Side-chain replacements in a nanobody against ribosome-binding factor A

The starting design was a 125-residue nanobody modelled against a largely helical surface of ribosome-binding factor A from Mycoplasmatota. All structures and effects on binding described here were predicted by computer, and none was measured in an experiment.

Target sequence: MYNIVMNQISLRKKENQVQHLVASILMHDITNVNIQEPVVMDVKLSSDLSYLKVFVTLSGNEQKGIIALNNSALYVRKILAKSLDWRKVPEVKFYLDEVTENGSRIDQILREIQNQK

Starting nanobody sequence: QVQLVESGGGLVQTGGSLRLSCAASGRTSSLFAMGWFRQAPGKEREFVSSILVKAGFAFYANSVKGRFTISRDNAKNTVYLQMNSLKAEDTAVYYCAAISEIYGPFPSPSVYAYWGQGTQVTVSS

Computed backbone of the complex, before any changes:
Amino acid sequence: MYNIVMNQISLRKKENQVQHLVASILMHDITNVNIQEPVVMDVKLSSDLSYLKVFVTLSGNEQKGIIALNNSALYVRKILAKSLDWRKVPEVKFYLDEVTENGSRIDQILREIQNQK
Amino acid sequence: QVQLVESGGGLVQTGGSLRLSCAASGRTSSLFAMGWFRQAPGKEREFVSSILVKAGFAFYANSVKGRFTISRDNAKNTVYLQMNSLKAEDTAVYYCAAISEIYGPFPSPSVYAYWGQGTQVTVSS
């Protein structure tokens, strides 16, 4: 119990750090016509630091916008790799954060907790 | 412990240019980002620009985007703010600031752990 609580606190600190960094990167110069007003709503960082899921809202053009965001994922990862002093730099993937999609995302999070033991 | 020293402020005419410098000393290897805030008389400090020390990625307030450029010299632990097309509303004390840990949004002054003493910029017509 103690080690699980401490690992969750450490992971949440890293999630908060990377959420603010990614949000700032998206606000400043992702200049693609298909990406309209991206707002980072939440992130999920895997416990082994391999994957970063970034949940965003877009003001329009959501299907083309999310594709265009993911085409920028390697660029975002490059900035993270240079900026963060982590043992591992995660692969980045962007997801739409909608009410019905949030239900699906919550279910996915529950499965991940179960699989981590 | 990090110390920040600004320089390059002064009096300049509208439409003119000025370059501010901020030299960091001390435990600078712990710095994540460096940037600039400004404060006009009777106003709150406002974000101007910030740059990630290692990645070199820059952030700008909308009011200065396209006119100001932040850059850094890795060898000297110094950041610069090139201010072009200056306007009267750019008149303020400019403060250098630095982040050691990110726990909030970059435009928020509360994220910045270290501050310089400030340098006056005055833009006259």
């Amino acid at each position: 119990m103690y080690n699980i609580v401490m690992n969750q606190i450490s992971l949440r600190k890293k999630e908060n750090q990377v959420q603010h960094l990614v949000a700032s990167i998206l606000m400043h110069d992702i200049t693609n016509v298909n990406i309209q007003e991206p707002v980072v709503m939440d992130v999920k960082l895997s416990s082994d630091l391999s994957y970063l899921k970034v949940f965003v809202t877009l003001s329009g053009n959501e299907q083309k916008g999310i594709i265009a965001l993911n085409n920028s994922a390697l660029y975002v990862r490059k900035i993270l790799a240079k900026s963060l002093d982590w043992r591992k730099v995660p692969e980045v993937k962007f997801y739409l954060d909608e009410v019905t999609e949030n239900g699906s995302r919550i279910d996915q999070i529950l499965r991940e907790i179960q699989n981590q033991k | 412990q990090v110390q920040l020293v600004e320089s390059g402020g002064g009096l300049v005419q509208t439409g003119g240019s000025l370059r501010l410098s901020c030299a960091a000393s001390g435990r600078t290897s712990s710095l994540f980002a460096m940037g600039w805030f400004r404060q006009a008389p009777g106003k709150e400090r406002e974000f101007v620009s910030s740059i990630l020390v290692k990645a070199g990625f820059a952030f700008y307030a909308n009011s200065v985007k396209g006119r100001f450029t932040i850059s850094r010299d890795n060898a000297k632990n110094t950041v610069y703010l090139q201010m072009n097309s200056l306007k009267a509303e750019d008149t303020a004390v400019y403060y250098c600031a630095a982040i050691s840990e990110i726990y909030g949004p970059f435009p928020s002054p509360s994220v910045y752990a270290y501050w310089g003493q400030g340098t006056q910029v005055t833009v006259s017509s």

Residues are numbered sequentially along each chain, without an antibody numbering scheme. The nanobody's CDR2 loop supplied much of the initial interface. Its Leu52 lay against target Leu21, its Lys54 and Ala55 against target Lys82, and its Phe57 among target Ile25, His28, Tyr75 and Ile79. Binder Phe59 covered target Ser24 and His28, and the backbone of framework Tyr60 formed a hydrogen bond with that histidine. From CDR1, Phe32 reached target Leu21 and Ser83. In CDR3, Glu101 made a salt bridge with target Lys13, and Ile102 rested on target Gln17.

Each mutant was made from, and compared with, the best design so far, called the baseline. All replacements were in the nanobody.

1. The combination of L52F, Y103N and F106M was predicted to leave the stability of the complex about unchanged. In CDR2, the larger Phe52 kept the contact with target Leu21 and extended to Ile79. In CDR3, positions 103 and 106 only grazed the target before and after, while Pro107 gained a contact with target Met27. The added packing brought no net benefit, and the starting design remained the baseline.

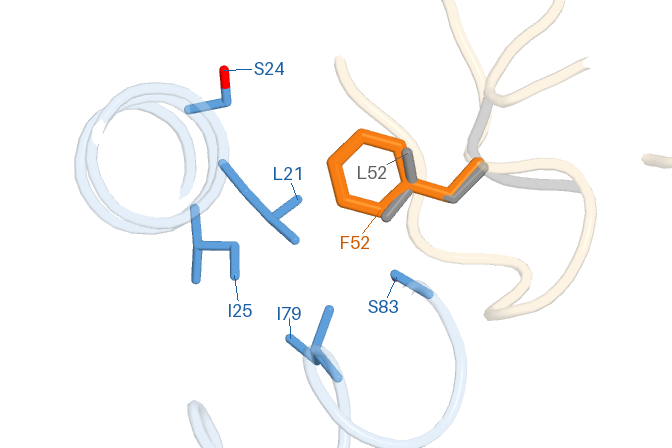
L52F near target Leu21, Ile25 and Ile79, with the old side chain in gray, the new one in orange and target residues in blue. Dashes in these pictures mark polar contacts in a single prediction; only those that persist from model to model count as bonds in the text.

2. I102G, in CDR3, was predicted to destabilize the complex. Isoleucine had rested against target Gln17, whereas the mutant could not be placed reliably on the target. Glycine removes the side chain and loosens the backbone, and either effect may have contributed.

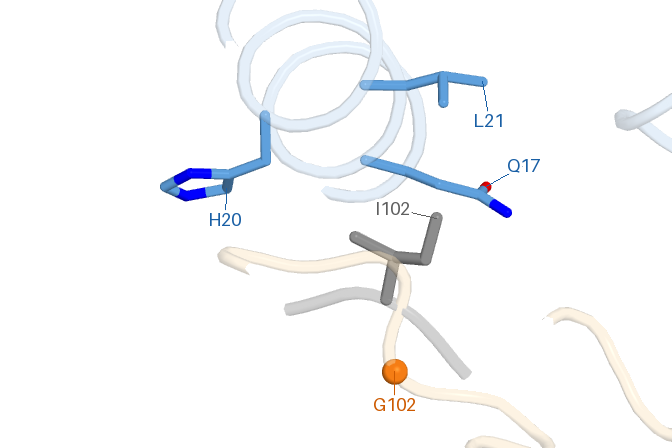
I102G, overlaid on the baseline pose, beside target Gln17, His20 and Leu21.

3. With F59Y in CDR2, the prediction was a destabilized complex. Phe59 had covered target Ser24 and His28, and adding a hydroxyl to its ring left the binding arrangement uncertain. The site may lack room or a hydrogen-bond partner for that group.

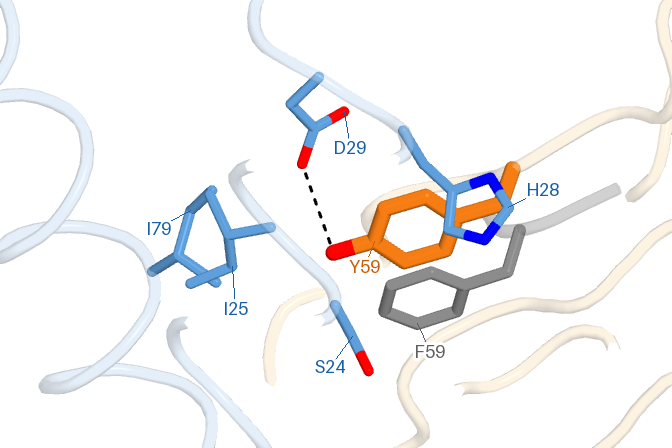
F59Y with target Ser24, Ile25, His28 and Asp29.

4. The CDR2 replacement L52Y destabilized the modelled complex. Leucine had made a hydrophobic contact with target Leu21, but no dependable pose emerged with tyrosine. Since phenylalanine was tolerated here in mutant 1, albeit alongside other replacements, the hydroxyl seemed a likelier problem than the ring.

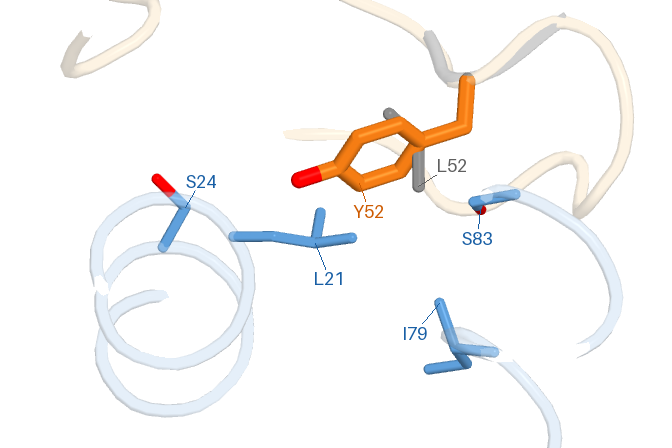
L52Y, superimposed on the baseline pose, near target Leu21, Ile79 and Ser83.

5. Together, the CDR3 replacements Y103Q, P105I and P107D were predicted to stabilize the complex greatly. Gln103, like the tyrosine before it, only brushed target His20. Pro105 had also skimmed that histidine, but Ile105 settled against target Met27, a suitably hydrophobic partner. Asp107 formed a hydrogen bond with target His28, where proline had made no lasting contact. The backbone of binder Phe106 also gained a hydrogen bond to target Ser24, and binder Phe59 reached target Ile25. Removing two prolines may have let the loop fit the helix more closely, although no single replacement could be credited. This mutant became the baseline.

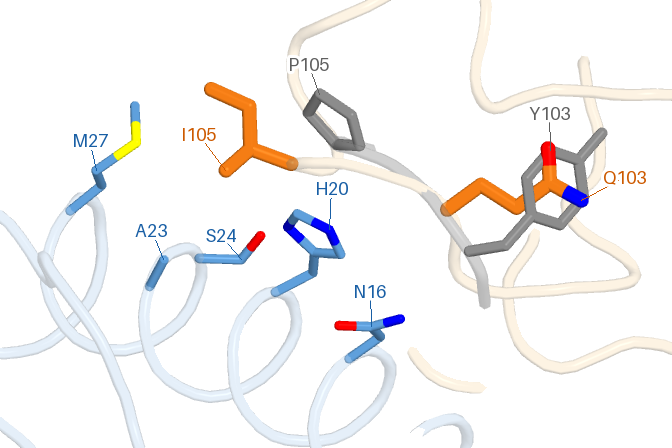
P105I and Y103Q with target Asn16, His20, Ala23 and Met27.

6. F59M, in CDR2, stabilized the predicted complex. Phenylalanine had touched target Ser24, Ile25 and His28, whereas methionine kept only His28, and binder Phe57 lost its contact with target Tyr75. These losses did not explain the gain, though a flexible side chain might fit beside the histidine more easily than a rigid ring. Met59 was carried forward.

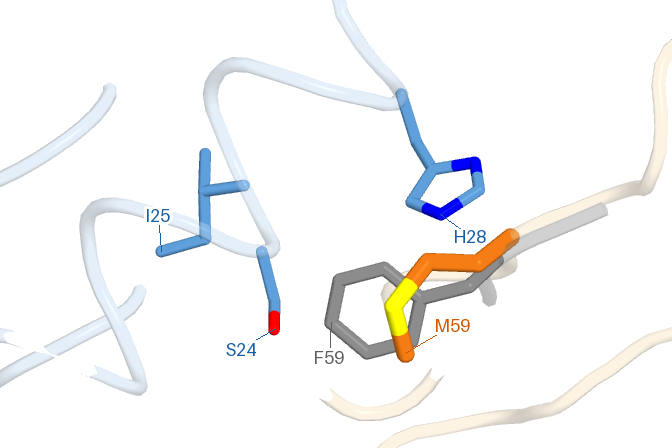
F59M beside target Ser24, Ile25 and His28.

7. Shortening a CDR3 side chain through I99V was predicted to destabilize the complex. Neither residue made steady contact with the target. Nevertheless, the hydrogen bonds from binder Phe106 to target Ser24 and from binder Asp107 to target His28 disappeared, while binder Phe32 gained packing against target Leu21 and Ser83. Ile99 may support the interface indirectly by holding CDR3 in shape.

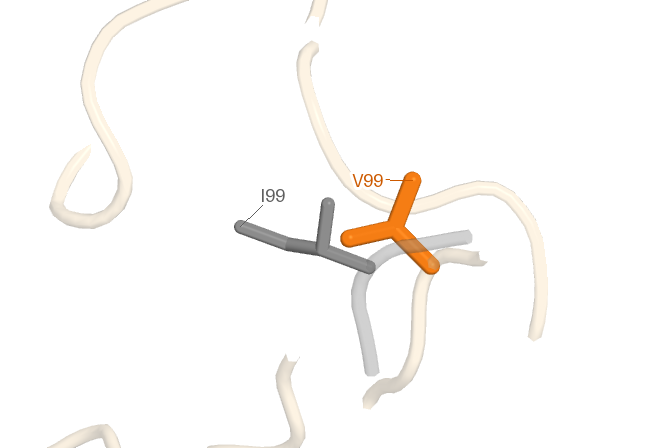
I99V, with no target residue near enough to be drawn.

8. A strong destabilization was predicted for L52T. This CDR2 position gave up target Leu21 and instead touched and hydrogen-bonded to target Ser83. Binder Lys54 gained packing against target Lys82 and hydrogen bonds to the backbone of target Ala81 and Leu84. Polar groups must shed water to pair up, and these new bonds apparently could not make up for the lost hydrophobic contact.

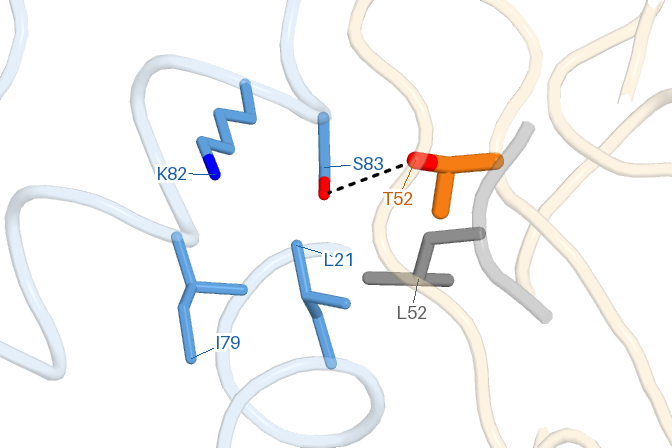
L52T among target Leu21, Ile79, Lys82 and Ser83.

9. I105R, in CDR3, markedly destabilized the computed complex. Arginine still lay against target Met27, as isoleucine had, but binder Phe106 and Asp107 lost their respective hydrogen bonds to target Ser24 and His28. A long, charged side chain on this hydrophobic spot may have disturbed the neighboring stretch of the loop.

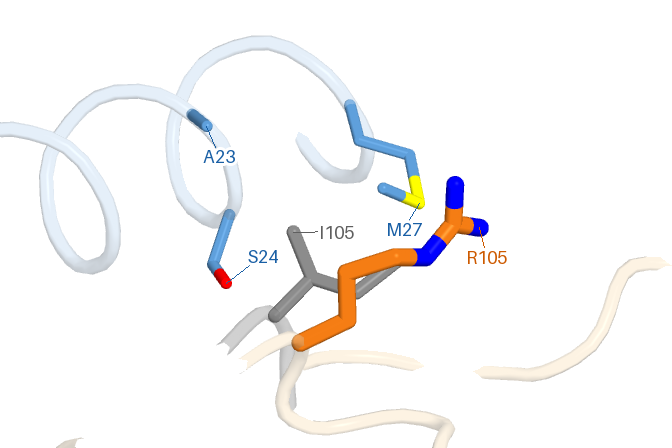
I105R next to target Ala23, Ser24 and Met27.

10. The mutant carrying F32W, M59F and Q103Y, one replacement in each CDR, was predicted to destabilize the complex. Binder Phe32 only grazed target Gln17 and Ser83 in the baseline, whereas Trp32 leaned on target Leu84. Binder Phe59 regained target Ser24 and Ile25, and the light touch at position 103 became a backbone hydrogen bond to target His20. The richer contacts did not account for the result. Undoing the Met59 replacement may have contributed, but this mutant did not isolate it.

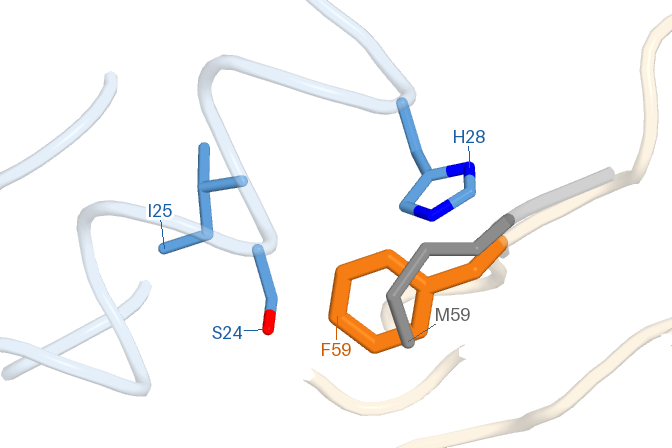
M59F with target Ser24, Ile25 and His28.

11. Combining F57N in CDR2 with I102L and D107S in CDR3 severely destabilized the modelled complex. In the baseline, Phe57 had nestled among target Ile25, His28, Asp29 and Ile79, Ile102 had touched target Gln17, His20 and Leu21, and Asp107 had bonded to target His28. The mutant's placement was too uncertain to assign contacts. Losing the aromatic ring or the carboxylate was a plausible cause, but the effects could not be separated.

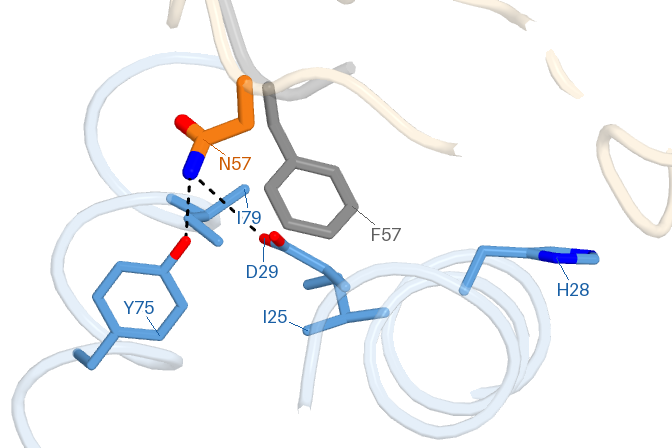
F57N near target Ile25, His28, Asp29 and Ile79.

12. On its own, D107F was predicted to destabilize the complex sharply. This CDR3 position exchanged its hydrogen bond to target His28 for packing against target Met27. Binder Phe57 and Phe106 picked up target Tyr75 and Leu21, respectively, while binder Ala55 lost target Lys82. The result suggested that a polar partner for the histidine was worth more here than extra hydrophobic surface.

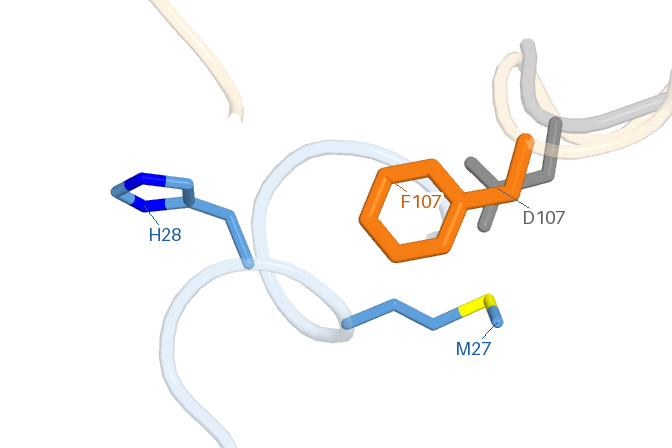
D107F beside target Met27 and His28.

13. F32L, G104S and D107E together left the predicted stability essentially the same. In CDR1, Leu32 rested on target Leu21 and Ser83, where phenylalanine had made only glancing contact. In CDR3, Ser104 stayed marginal, like glycine, and Glu107 preserved the hydrogen bond to target His28, suggesting that either carboxylate could serve. Binder Gln103 gained a backbone hydrogen bond to target His20, and binder Phe106 reached target Leu21 but lost its bond to Ser24. Binder Ile105 also left target Met27. Gains and losses seemed to cancel, and the baseline was retained.

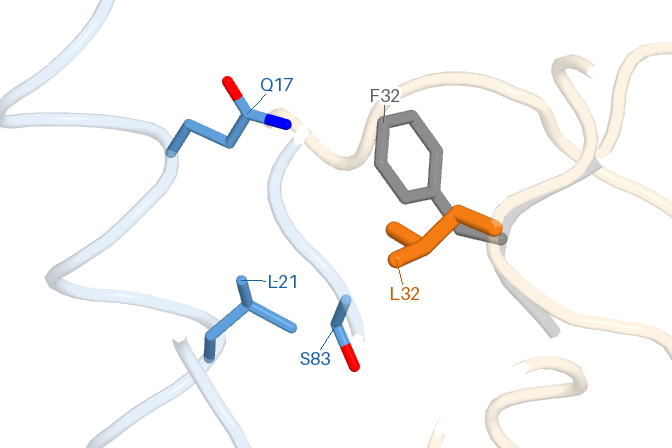
F32L with target Gln17, Leu21 and Ser83.

14. For A55L, in CDR2, the prediction was a greatly destabilized complex. Alanine's methyl group had sat against target Lys82, and the leucine mutant found no well-defined position on the target. The space beside this helix was probably too tight for a larger, branched side chain.

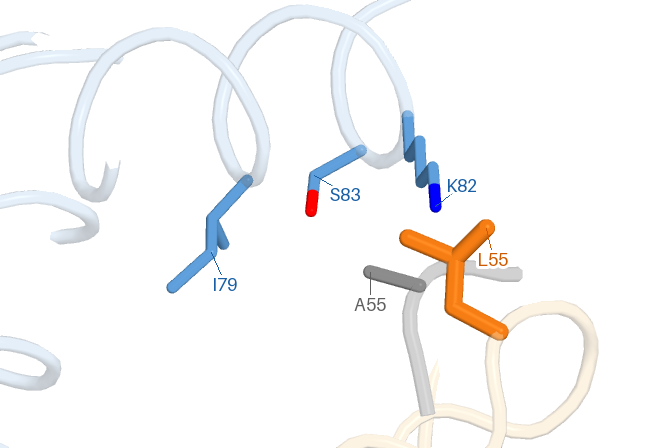
A55L near target Ile79, Lys82 and Ser83.

15. The CDR1 replacement F32I was predicted to stabilize the complex. Phenylalanine had only brushed target Gln17 and Ser83, and isoleucine made no persistent target contact, but binder Phe106 gained packing against target Leu21. The benefit was presumably indirect, with the smaller side chain perhaps giving CDR3 room to settle. Ile32 joined the baseline.

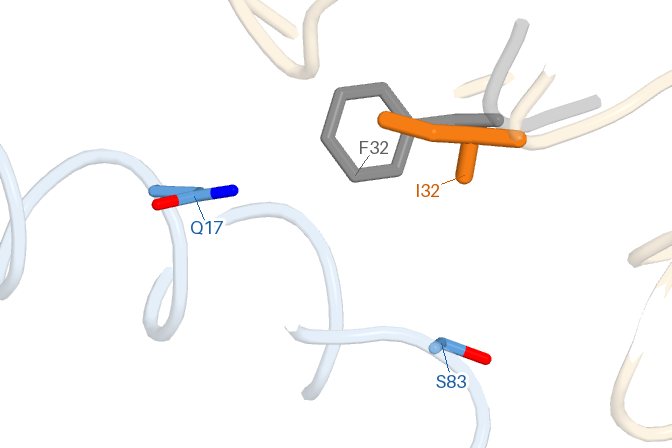
F32I with target Gln17 and Ser83.

16. Restoring the original CDR2 residue through M59F alone destabilized the predicted complex. The ring added target Ser24 to the His28 contact that methionine had made, but binder Phe57 lost its own contact with that histidine. This agreed with mutant 6 and suggested that methionine shared the space around target His28 more comfortably.

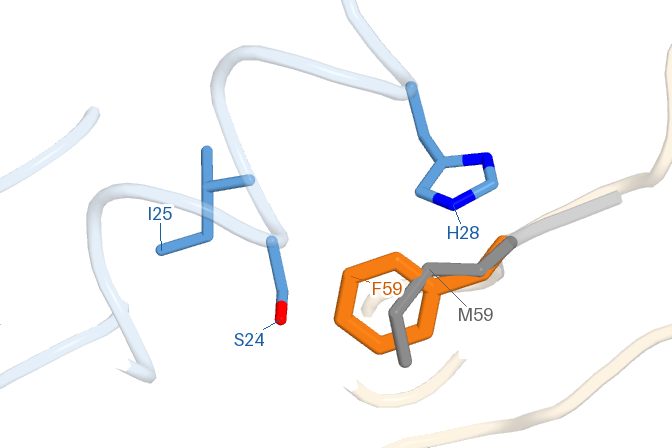
M59F alongside target Ser24, Ile25 and His28.

17. A large destabilization was computed for F57V, F106L and D107T together. The replacements removed the CDR2 ring lying against target Ile25, His28, Asp29 and Ile79, the CDR3 ring against target Leu21 and Ser24, and the carboxylate bonded to target His28. No trustworthy pose remained. As in mutant 11, binder positions 57 and 107 changed together with a third, so the loss could not be assigned to any one.

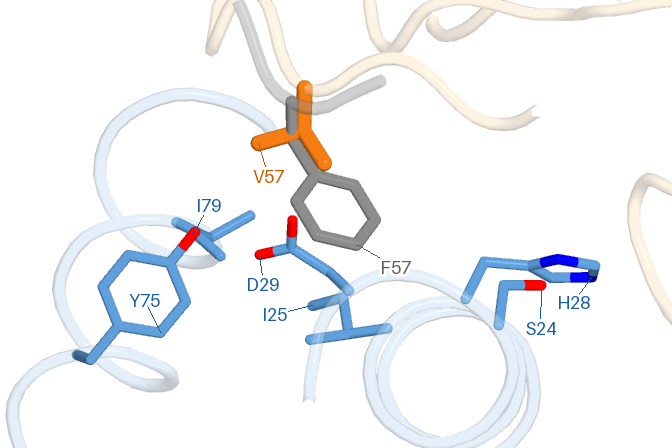
F57V among target Ile25, His28, Asp29 and Ile79.

18. G104Q, in CDR3, was predicted to destabilize the complex strongly. Glycine had only skimmed target His20, yet the mutant could not be positioned with any certainty. Because serine had been tolerated within mutant 13, the bulk of glutamine seemed a likelier cause than a strict need for glycine.

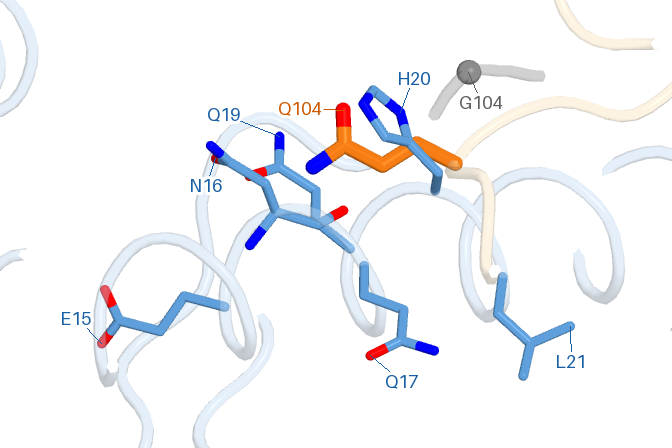
G104Q, overlaid on the baseline pose, near target Asn16, Gln17, His20 and Leu21.

The best design overall was mutant 15, which carried F32I, F59M, Y103Q, P105I and P107D. Its interface was modelled with confidence, and its complex was predicted to be far more stable than that of the starting design.

Final nanobody sequence: QVQLVESGGGLVQTGGSLRLSCAASGRTSSLIAMGWFRQAPGKEREFVSSILVKAGFAMYANSVKGRFTISRDNAKNTVYLQMNSLKAEDTAVYYCAAISEIQGIFDSPSVYAYWGQGTQVTVSS

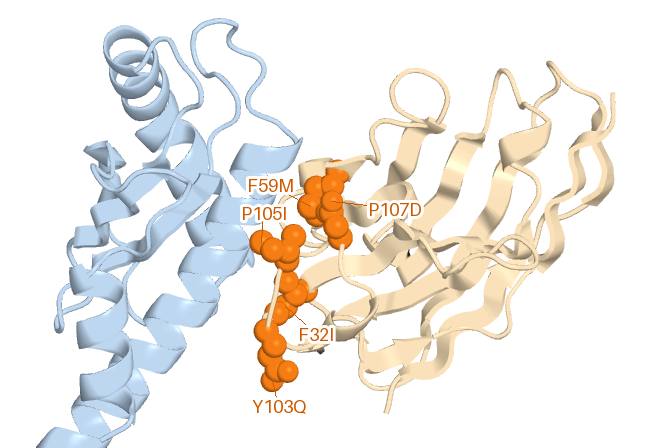
The whole final complex, with the target in pale blue, the nanobody in pale orange and the side chains that differ from the start as orange spheres.

The predictions favored a binder that surrounded target His28 and covered the hydrophobic surface beside it. That histidine received packing from binder Phe47, Phe57 and Met59, and hydrogen bonds from the Tyr60 backbone and Asp107. Methionine was preferred to an aromatic ring at position 59, and an acidic residue suited 107. Nonpolar binder side chains carried the rest: Leu52, Ile102 and Phe106 on target Leu21, Phe57 on target Ile25 and Ile79, and Ile105 on target Ala23 and Met27.

The predictions also favored small residues at binder positions 55 and 104, and isoleucine at 32 and 99, where it probably acted through loop shape. They argued against threonine or tyrosine at 52, glycine at 102, arginine at 105 and giving up the carboxylate at 107, even where a replacement created new contacts.